Mutating a nanobody against an IrrE N-terminal-like domain-containing protein

The starting design was a 113-residue nanobody that sat across a strand, its flanking loops and nearby helices of an IrrE N-terminal-like domain-containing protein, using all three CDRs and some framework. Every structure and outcome here was computed, so the verdicts reflect predictions and no measured affinities.

Target sequence: MERSRPARIRIAGRRWAVQYKRRTEGRAFGLCDYDAHTITIRDGMKSVEEADTLIHETFHALIHSAGIVFPDAMSEEQVVRALASGLAGVLADNPRLLAHLAQLLRDKQ

Starting nanobody: EVQLVESGGGVVQPGGSLRLSCVASRISISALTMAWYRQTPGNQRDWLATISDIGRTDYADSVKGRFTVSRDNAKNTVYLQMNSLRPEDTALYYCRDLNNKYWGQGTLVTVSS

Predicted complex (target, then binder):
Amino acid sequence: MERSRPARIRIAGRRWAVQYKRRTEGRAFGLCDYDAHTITIRDGMKSVEEADTLIHETFHALIHSAGIVFPDAMSEEQVVRALASGLAGVLADNPRLLAHLAQLLRDKQ
Amino acid sequence: EVQLVESGGGVVQPGGSLRLSCVASRISISALTMAWYRQTPGNQRDWLATISDIGRTDYADSVKGRFTVSRDNAKNTVYLQMNSLRPEDTALYYCRDLNNKYWGQGTLVTVSS
């Protein structure tokens, strides 16, 4: 299995397109278009940066799909930044966890 | 409907400073990547600066070191601090929601003696 980057992912029951572009508007690493259900990721990032960015944008799509509204004293940016970076670190430090989660999810299909 | 409203433009002498504001309504900027552009007559809009939802910033070479983009999510506002202004900075300045592709109405900055 060589490939690789999914062109589509399912988030909260909805199909989202995932696009990689060498040039992104405003030099953004990632952009989540909530109206079009499209996630754009800048191509050419280091693997860790790509993983962090993809997880980050997936969290935004989840929050939007769930209709979650943050109170004024708490920002979505703070939550998403902490969780995306934290999760990327947990998975990088614990490769057996990722493999085990994948097995468990396949078994329930 | 979503609206982005820029303000703070005006006339200033070369070397002067201005701070532009962009207030969003009907949408929270907290999850958005926002940007500033400018346009002179007869030309395309030029990208100037981007600020991501987590506060990462990037700038066009023509304004790096002179302009600073910032955000205040509690006020639903993005700012552009413009220092060391030059006559070639004279333009209509727009803010943009890069996620959903909305534009503001623009605010005029004129730099002249």
């Amino acid at each position: 299995m060589e490939r690789s980057r999914p062109a589509r992912i399912r988030i909260a029951g909805r199909r989202w397109a995932v696009q990689y572009k060498r040039r992104t508007e405003g030099r953004a690493f990632g952009l989540c278009d909530y109206d079009a259900h499209t996630i754009t990721i800048r191509d050419g990032m280091k693997s860790v940066e790509e993983a962090d960015t993809l997880i980050h944008e997936t969290f935004h799509a989840l929050i939007h799909s769930a209709g979650i509204v943050f109170p004024d004293a708490m920002s979505e940016e703070q939550v998403v930044r902490a969780l995306a970076s934290g999760l990327a670190g947990v998975l990088a430090d614990n490769p057996r966890l990722l493999a085990h989660l994948a097995q468990l999810l396949r078994d329930k299909q | 409907e979503v609206q982005l409203v820029e303000s703070g433009g005006g006339v200033v002498q070369p070397g002067g400073s201005l701070r532009l504001s962009c207030v969003a309504s009907r949408i929270s900027i907290s999850a958005l990547t926002m940007a500033w552009y400018r346009q002179t007559p007869g030309n395309q809009r030029d990208w100037l600066a981007t600020i991501s939802d987590i506060g990462r910033t990037d700038y066009a070479d023509s304004v790096k070191g002179r302009f600073t983009v910032s955000r205040d999510n509690a006020k639903n506002t993005v700012y552009l601090q413009m220092n060391s202004l030059r006559p070639e900075d004279t333009a209509l300045y727009y803010c943009r929601d890069l996620n959903n592709k909305y534009w503001g109405q623009g605010t005029l900055v004129t730099v002249s003696s």

Numbering runs sequentially along each chain, with no antibody scheme. The binder's Tyr37, Arg96 and Lys101 gathered around target Glu25, while its Trp47, Thr50 and Asp58 held the target loop at Gly26 and Arg27. Binder Thr33 and Leu98 rested on target Leu31, and binder Asp53 hydrogen-bonded to target His56 and His60. Each variant was compared with its parent, the best design up to that point.

Against the starting design, L32M with S52R likely won on binding, by a large predicted margin. In CDR2, Ser52 had made no steady contact, whereas Arg52 formed salt bridges with target Glu57 and Glu77 and a hydrogen bond to the backbone of target Gly30. In CDR1, Met32 settled against target Tyr34, which leucine had only grazed. The neighbors shifted too: binder Asp53 left the histidines for target Ser75 and Glu77, binder Ile54 lost its backbone hydrogen bond to target Arg81, and binder Arg56 came close to that arginine. A long cation reaching between carboxylates seemed the likeliest explanation, though the mutations were not tested separately. Both were carried forward.

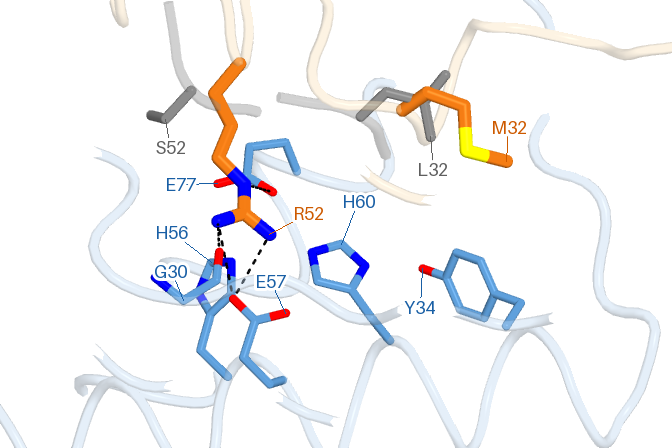
S52R and L32M near target Gly30, Tyr34, Glu57 and Glu77, with old side chains in gray, new ones in orange and target residues in blue. Throughout, dashed lines are the polar contacts of just the one model drawn; the discussion ignores those that don't recur across predictions.

Scoring of R52S with D53S placed the variant far below the parent in predicted binding. It could not be placed reliably on the target, so only the old contacts offered clues. Serine at 52 could not replace the arginine's salt bridges, and shortening Asp53 probably disturbed its hydrogen bond to target Ser75.

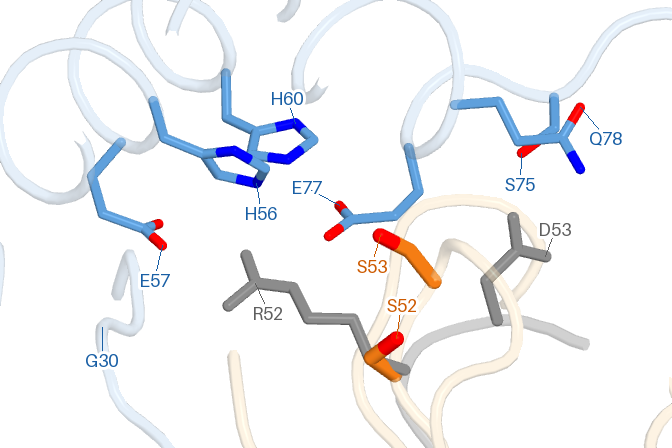
R52S and D53S laid onto the parent's pose, near target Glu57, Ser75 and Glu77.

So here was the deal with the R52N and Y102H variant: it was predicted to bind far worse. No trustworthy complex emerged. Asparagine can form hydrogen bonds, but it lacks the reach and charge that had tied Arg52 to the target glutamates. Tyr102 in CDR3 had only brushed target Asp35, which made position 52 the stronger suspect.

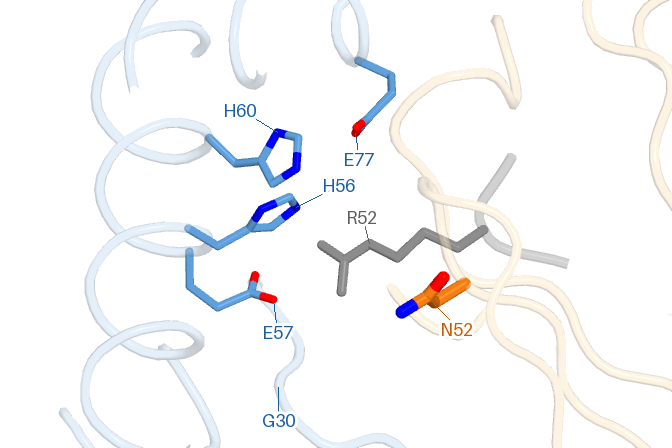
R52N beside target Gly30, Glu57 and Glu77.

With the binder carrying D58N and R96L, affinity was expected to fall sharply. In the parent, CDR2 Asp58 formed a salt bridge with target Arg27, and CDR3 Arg96 formed one with target Glu25. Both replacements were neutral, and the binding mode became uncertain. Charge pairing with this loop probably mattered, but the cost could not be divided between the mutations.

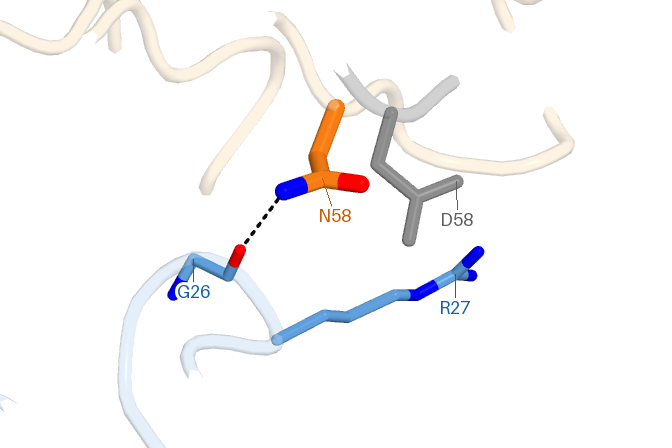
D58N next to target Gly26 and Arg27.

Next came R56F with Y102L. The predicted call was greatly reduced binding, with no dependable placement on the target. CDR2 Arg56 had lain against target Arg81 despite their like charges. Phenylalanine removed that apparent repulsion, but any benefit was outweighed, whether by losing the arginine or by changing the lightly engaged Tyr102.

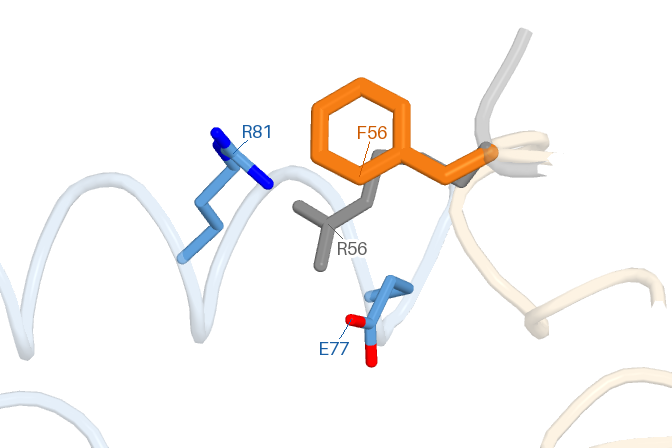
R56F laid onto the parent's pose, near target Glu77 and Arg81.

With R56Y alone in place, the modelled binder appeared to underperform the parent badly, and its docking was unresolved. This isolated position 56 and showed that even a polar aromatic was a poor substitute. Arginines can stack their flat guanidinium groups, particularly with acidic residues nearby, so the pairing with target Arg81 may have been more comfortable than it looked. The contacts alone did not settle that.

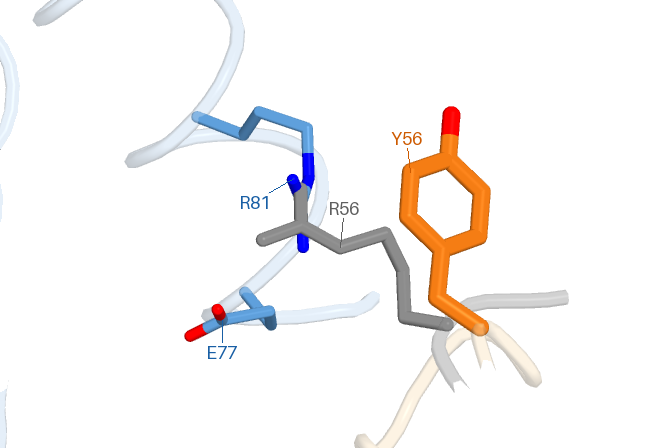
R56Y beside target Glu77 and Arg81.

Against the parent, R52E with K101V likely lost on binding, and the computed gap was wide. There was no reliable structure to inspect. Glutamate at 52 would have faced target Glu57 and Glu77 with their own charge, while valine removed the salt bridge from CDR3 Lys101 to target Glu25. Either could have hurt on such an acidic surface.

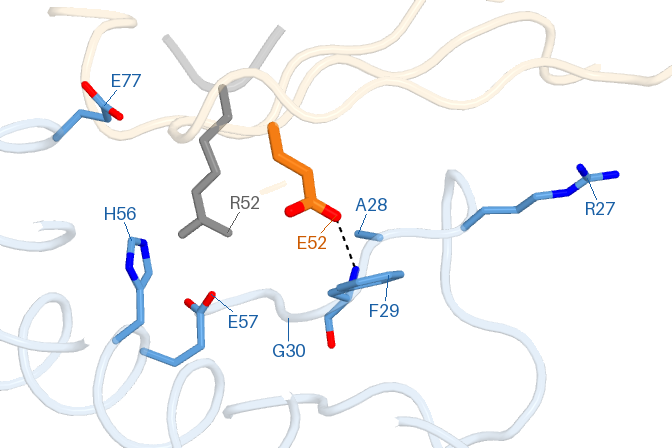
R52E among target Gly30, His56, Glu57 and Glu77.

Scoring put A31I with Y102W far beneath the parent for predicted binding and left its orientation in doubt. CDR1 Ala31 had just skimmed target Tyr34 and Glu76, much as binder Tyr102 skimmed target Asp35. Light contact does not guarantee spare room, and the branched isoleucine or the larger ring may have crowded the interface.

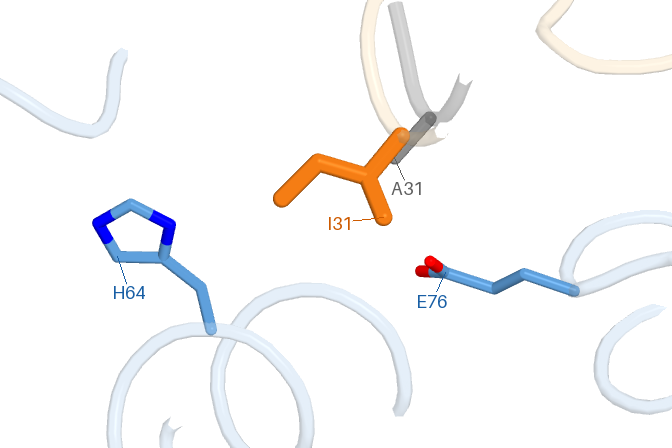
A31I near target His64 and Glu76.

The story with A31W and N100F was much weaker predicted binding, without a convincing bound arrangement. Asn100 in CDR3 had made only glancing contact with target Tyr34 and Asp35. Both mutations replaced small side chains with aromatics. Crowding at binder position 31 would fit this result and the previous one, though neither isolated it.

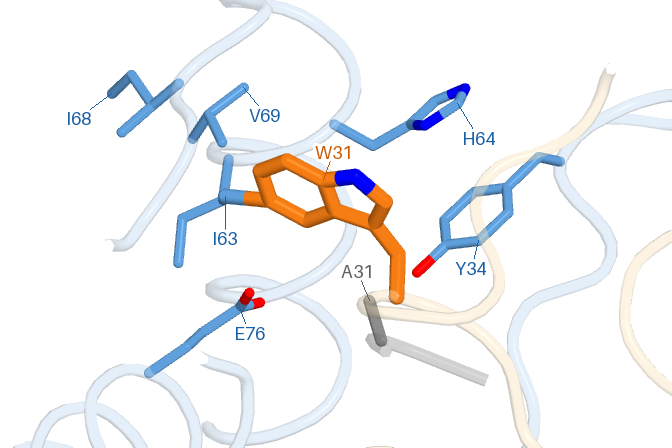
A31W among target Tyr34, His64, Val69 and Glu76.

Once the binder carried T50N and Y102A, its expected affinity dropped steeply. CDR2 Thr50 had nestled against target Gly26 and hydrogen-bonded to its backbone. The variant's contacts could not be read with confidence, but asparagine places its polar atoms differently and may have missed that bond. Removing the Tyr102 ring could also have contributed.

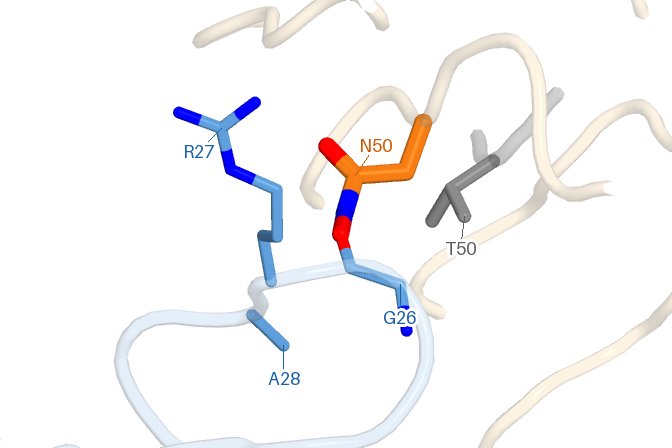
T50N alongside target Gly26, Arg27 and Ala28.

For A31H with T33F, the predicted call was a large reduction in binding. CDR1 Thr33 had sat directly on target Leu31, where a phenyl ring may have been too big, and histidine again enlarged binder position 31. With no settled model of the complex, crowding remained an inference.

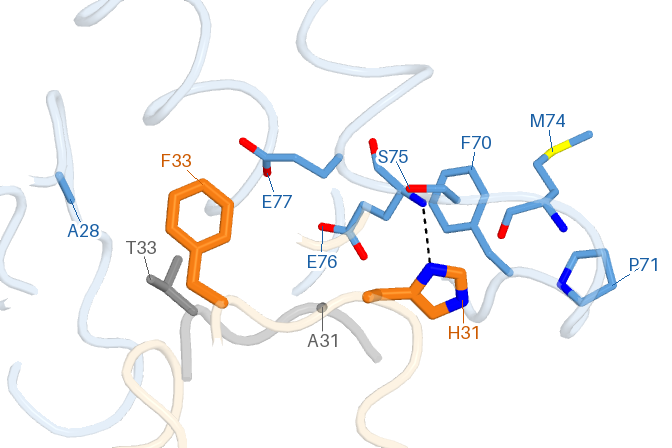
A31H and T33F near target Phe70, Met74, Glu76 and Glu77.

With T33V and Y59R in place, the binder appeared to outbind the parent in the predictions. Valine is nearly the same shape as threonine, with a methyl in place of the hydroxyl, and it kept the contact with target Leu31, plausibly as a better hydrophobic match. In CDR2, Tyr59 had used its backbone to hydrogen-bond to target Arg27, while Arg59 only grazed that residue in this model. The contacts did not reveal which mutation helped. Both went into the new parent.

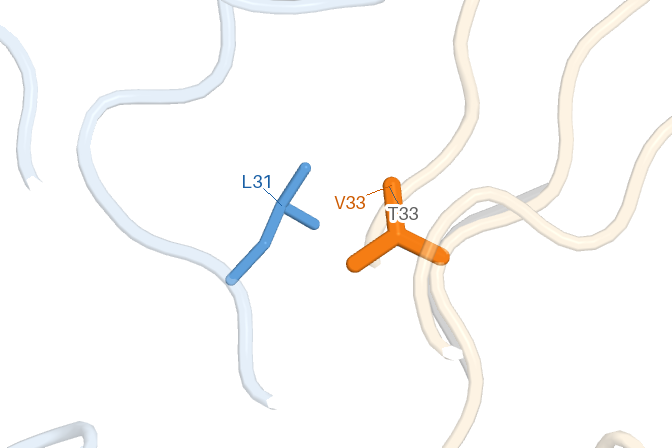
T33V against target Leu31.

Against this parent, R52S with R56D likely lost heavily on predicted binding, and no credible docking was found. Arg52, which in this parent also hydrogen-bonded to target His56, gave way to a side chain too short for its network. Aspartate at 56 might have paired with target Arg81 on paper, but it did not rescue the variant.

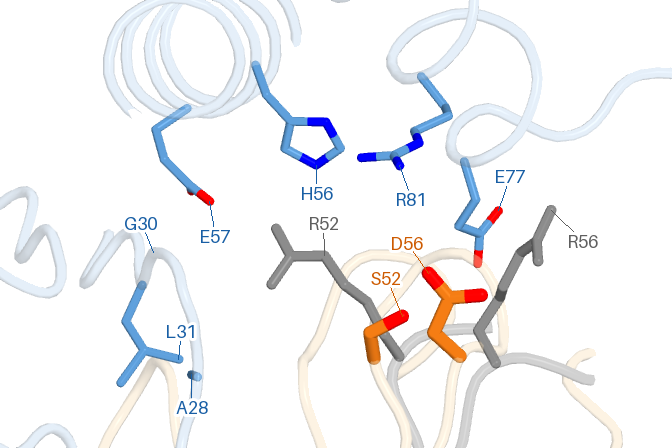
R52S and R56D near target His56, Glu57, Glu77 and Arg81.

Scoring of V33K placed it far below the parent in predicted binding. Here the new contacts could be read. Lys33 still lay on target Leu31, and it added a salt bridge to target Glu57 and a hydrogen bond to the backbone of target Gly30. Meanwhile, binder Arg52 lost those same interactions, along with its bond to target His56. The lysine apparently competed for a site the arginine already served, so its attractive contacts came at a neighbor's expense.

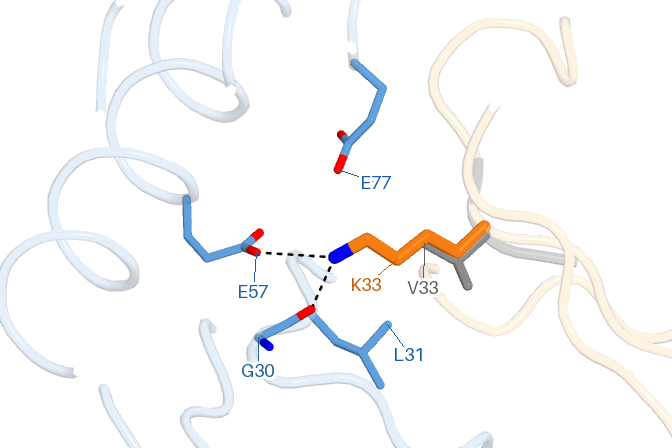
V33K among target Gly30, Leu31, Glu57 and Glu77.

Here was the deal with N100Y: it was predicted to bind the target better. In the parent, Asn100 hydrogen-bonded to the backbone of target Tyr34 and leaned on target Asp35. Tyr100 lay against both residues and reached target His64 with a hydrogen bond. Binder Lys101 also gained contact with target Asp33, while binder Tyr102 lost a hydrogen bond to target Asp35. A broad ring with a polar tip seemed to more than repay the lost bonds, and this variant became the parent.

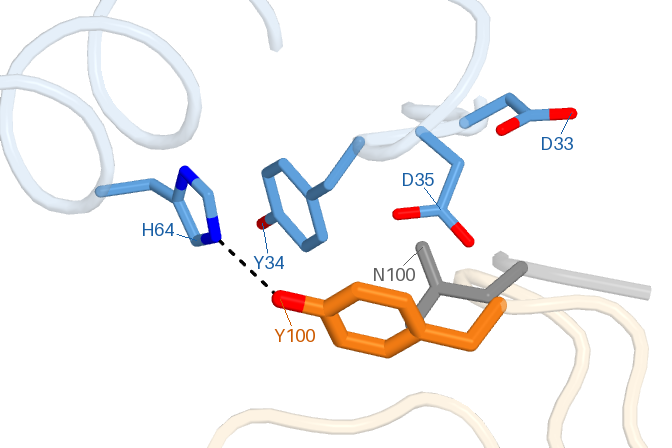
N100Y beside target Asp33, Tyr34, Asp35 and His64.

With the binder carrying D53S and R56G, affinity was expected to fall a long way, and its position on the target became unclear. Asp53 had engaged target Ser75 and Glu77, and Arg56 had rested on target Arg81. Trimming both probably removed support around binder Arg52, and glycine may also have loosened CDR2.

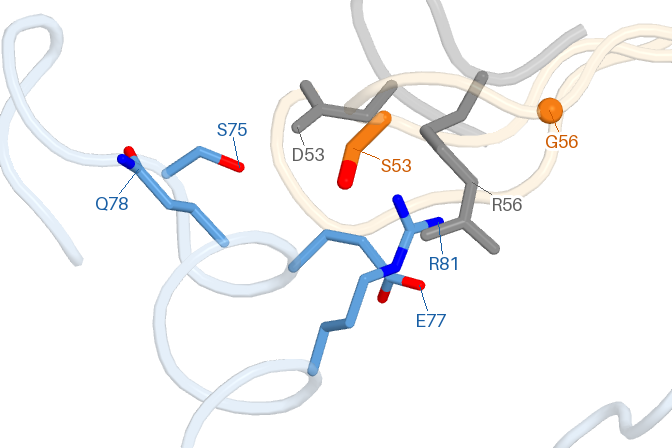
D53S and R56G near target Ser75, Glu77 and Arg81.

R52S with D53S then came up again, on the current parent. The predicted call was far weaker binding, with no well-defined complex. The mutations gained at 33, 59 and 100 evidently could not make up for removing the CDR2 side chains that engaged target Gly30, Glu57, Ser75 and Glu77.

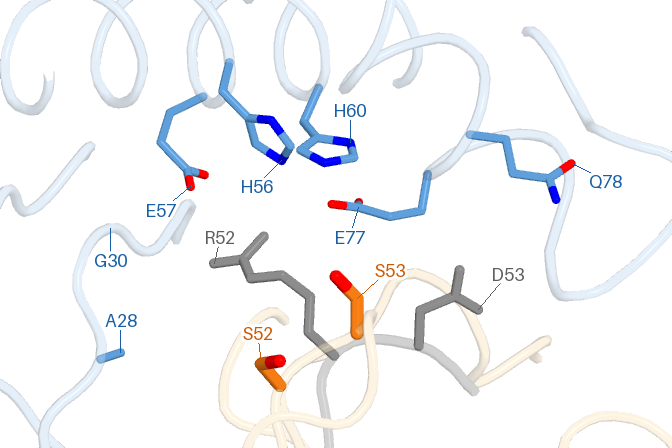
R52S and D53S among target Gly30, His56, Glu57 and Glu77.

The best design overall was therefore the N100Y variant, which carried L32M, T33V, S52R, Y59R and N100Y. It was predicted to bind far better than the start, with a confidently modelled interface.

Final nanobody: EVQLVESGGGVVQPGGSLRLSCVASRISISAMVMAWYRQTPGNQRDWLATIRDIGRTDRADSVKGRFTVSRDNAKNTVYLQMNSLRPEDTALYYCRDLNYKYWGQGTLVTVSS

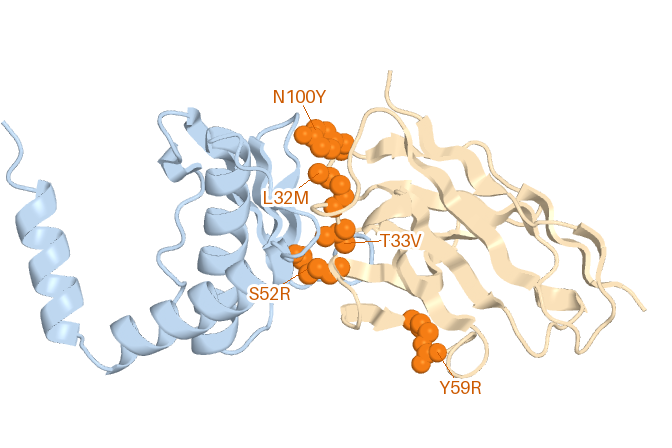
The whole final complex, with the target in pale blue, the binder in pale orange and side chains that differ from the start as orange spheres.

What the predictions favored was precisely placed positive charge facing the target's glutamates. Binder Arg52 reached target Glu57, Glu77 and the Gly30 backbone, and every variant that replaced it fared far worse, although each carried a second mutation. Binder Arg96 and Lys101 paired with target Glu25. Around these, the favored designs kept binder Asp58 for target Arg27, Asp53 for target Ser75 and Thr50 for the target's Gly26 backbone. They also offered nonpolar surface, with methionine at 32 on target Tyr34 and a compact valine at 33 on target Leu31. Tyrosine at 100, spanning target Tyr34, Asp35 and His64, was the only gain traced to a single mutation.

The predictions argued against a lysine at binder position 33 that competed with Arg52, and against swapping Arg56 for an aromatic just because it sat beside a like charge. On the less direct evidence of paired mutations, they also favored keeping position 31 small, keeping bulk away from 33, and leaving the salt bridges and CDR2 hydrogen bonds intact.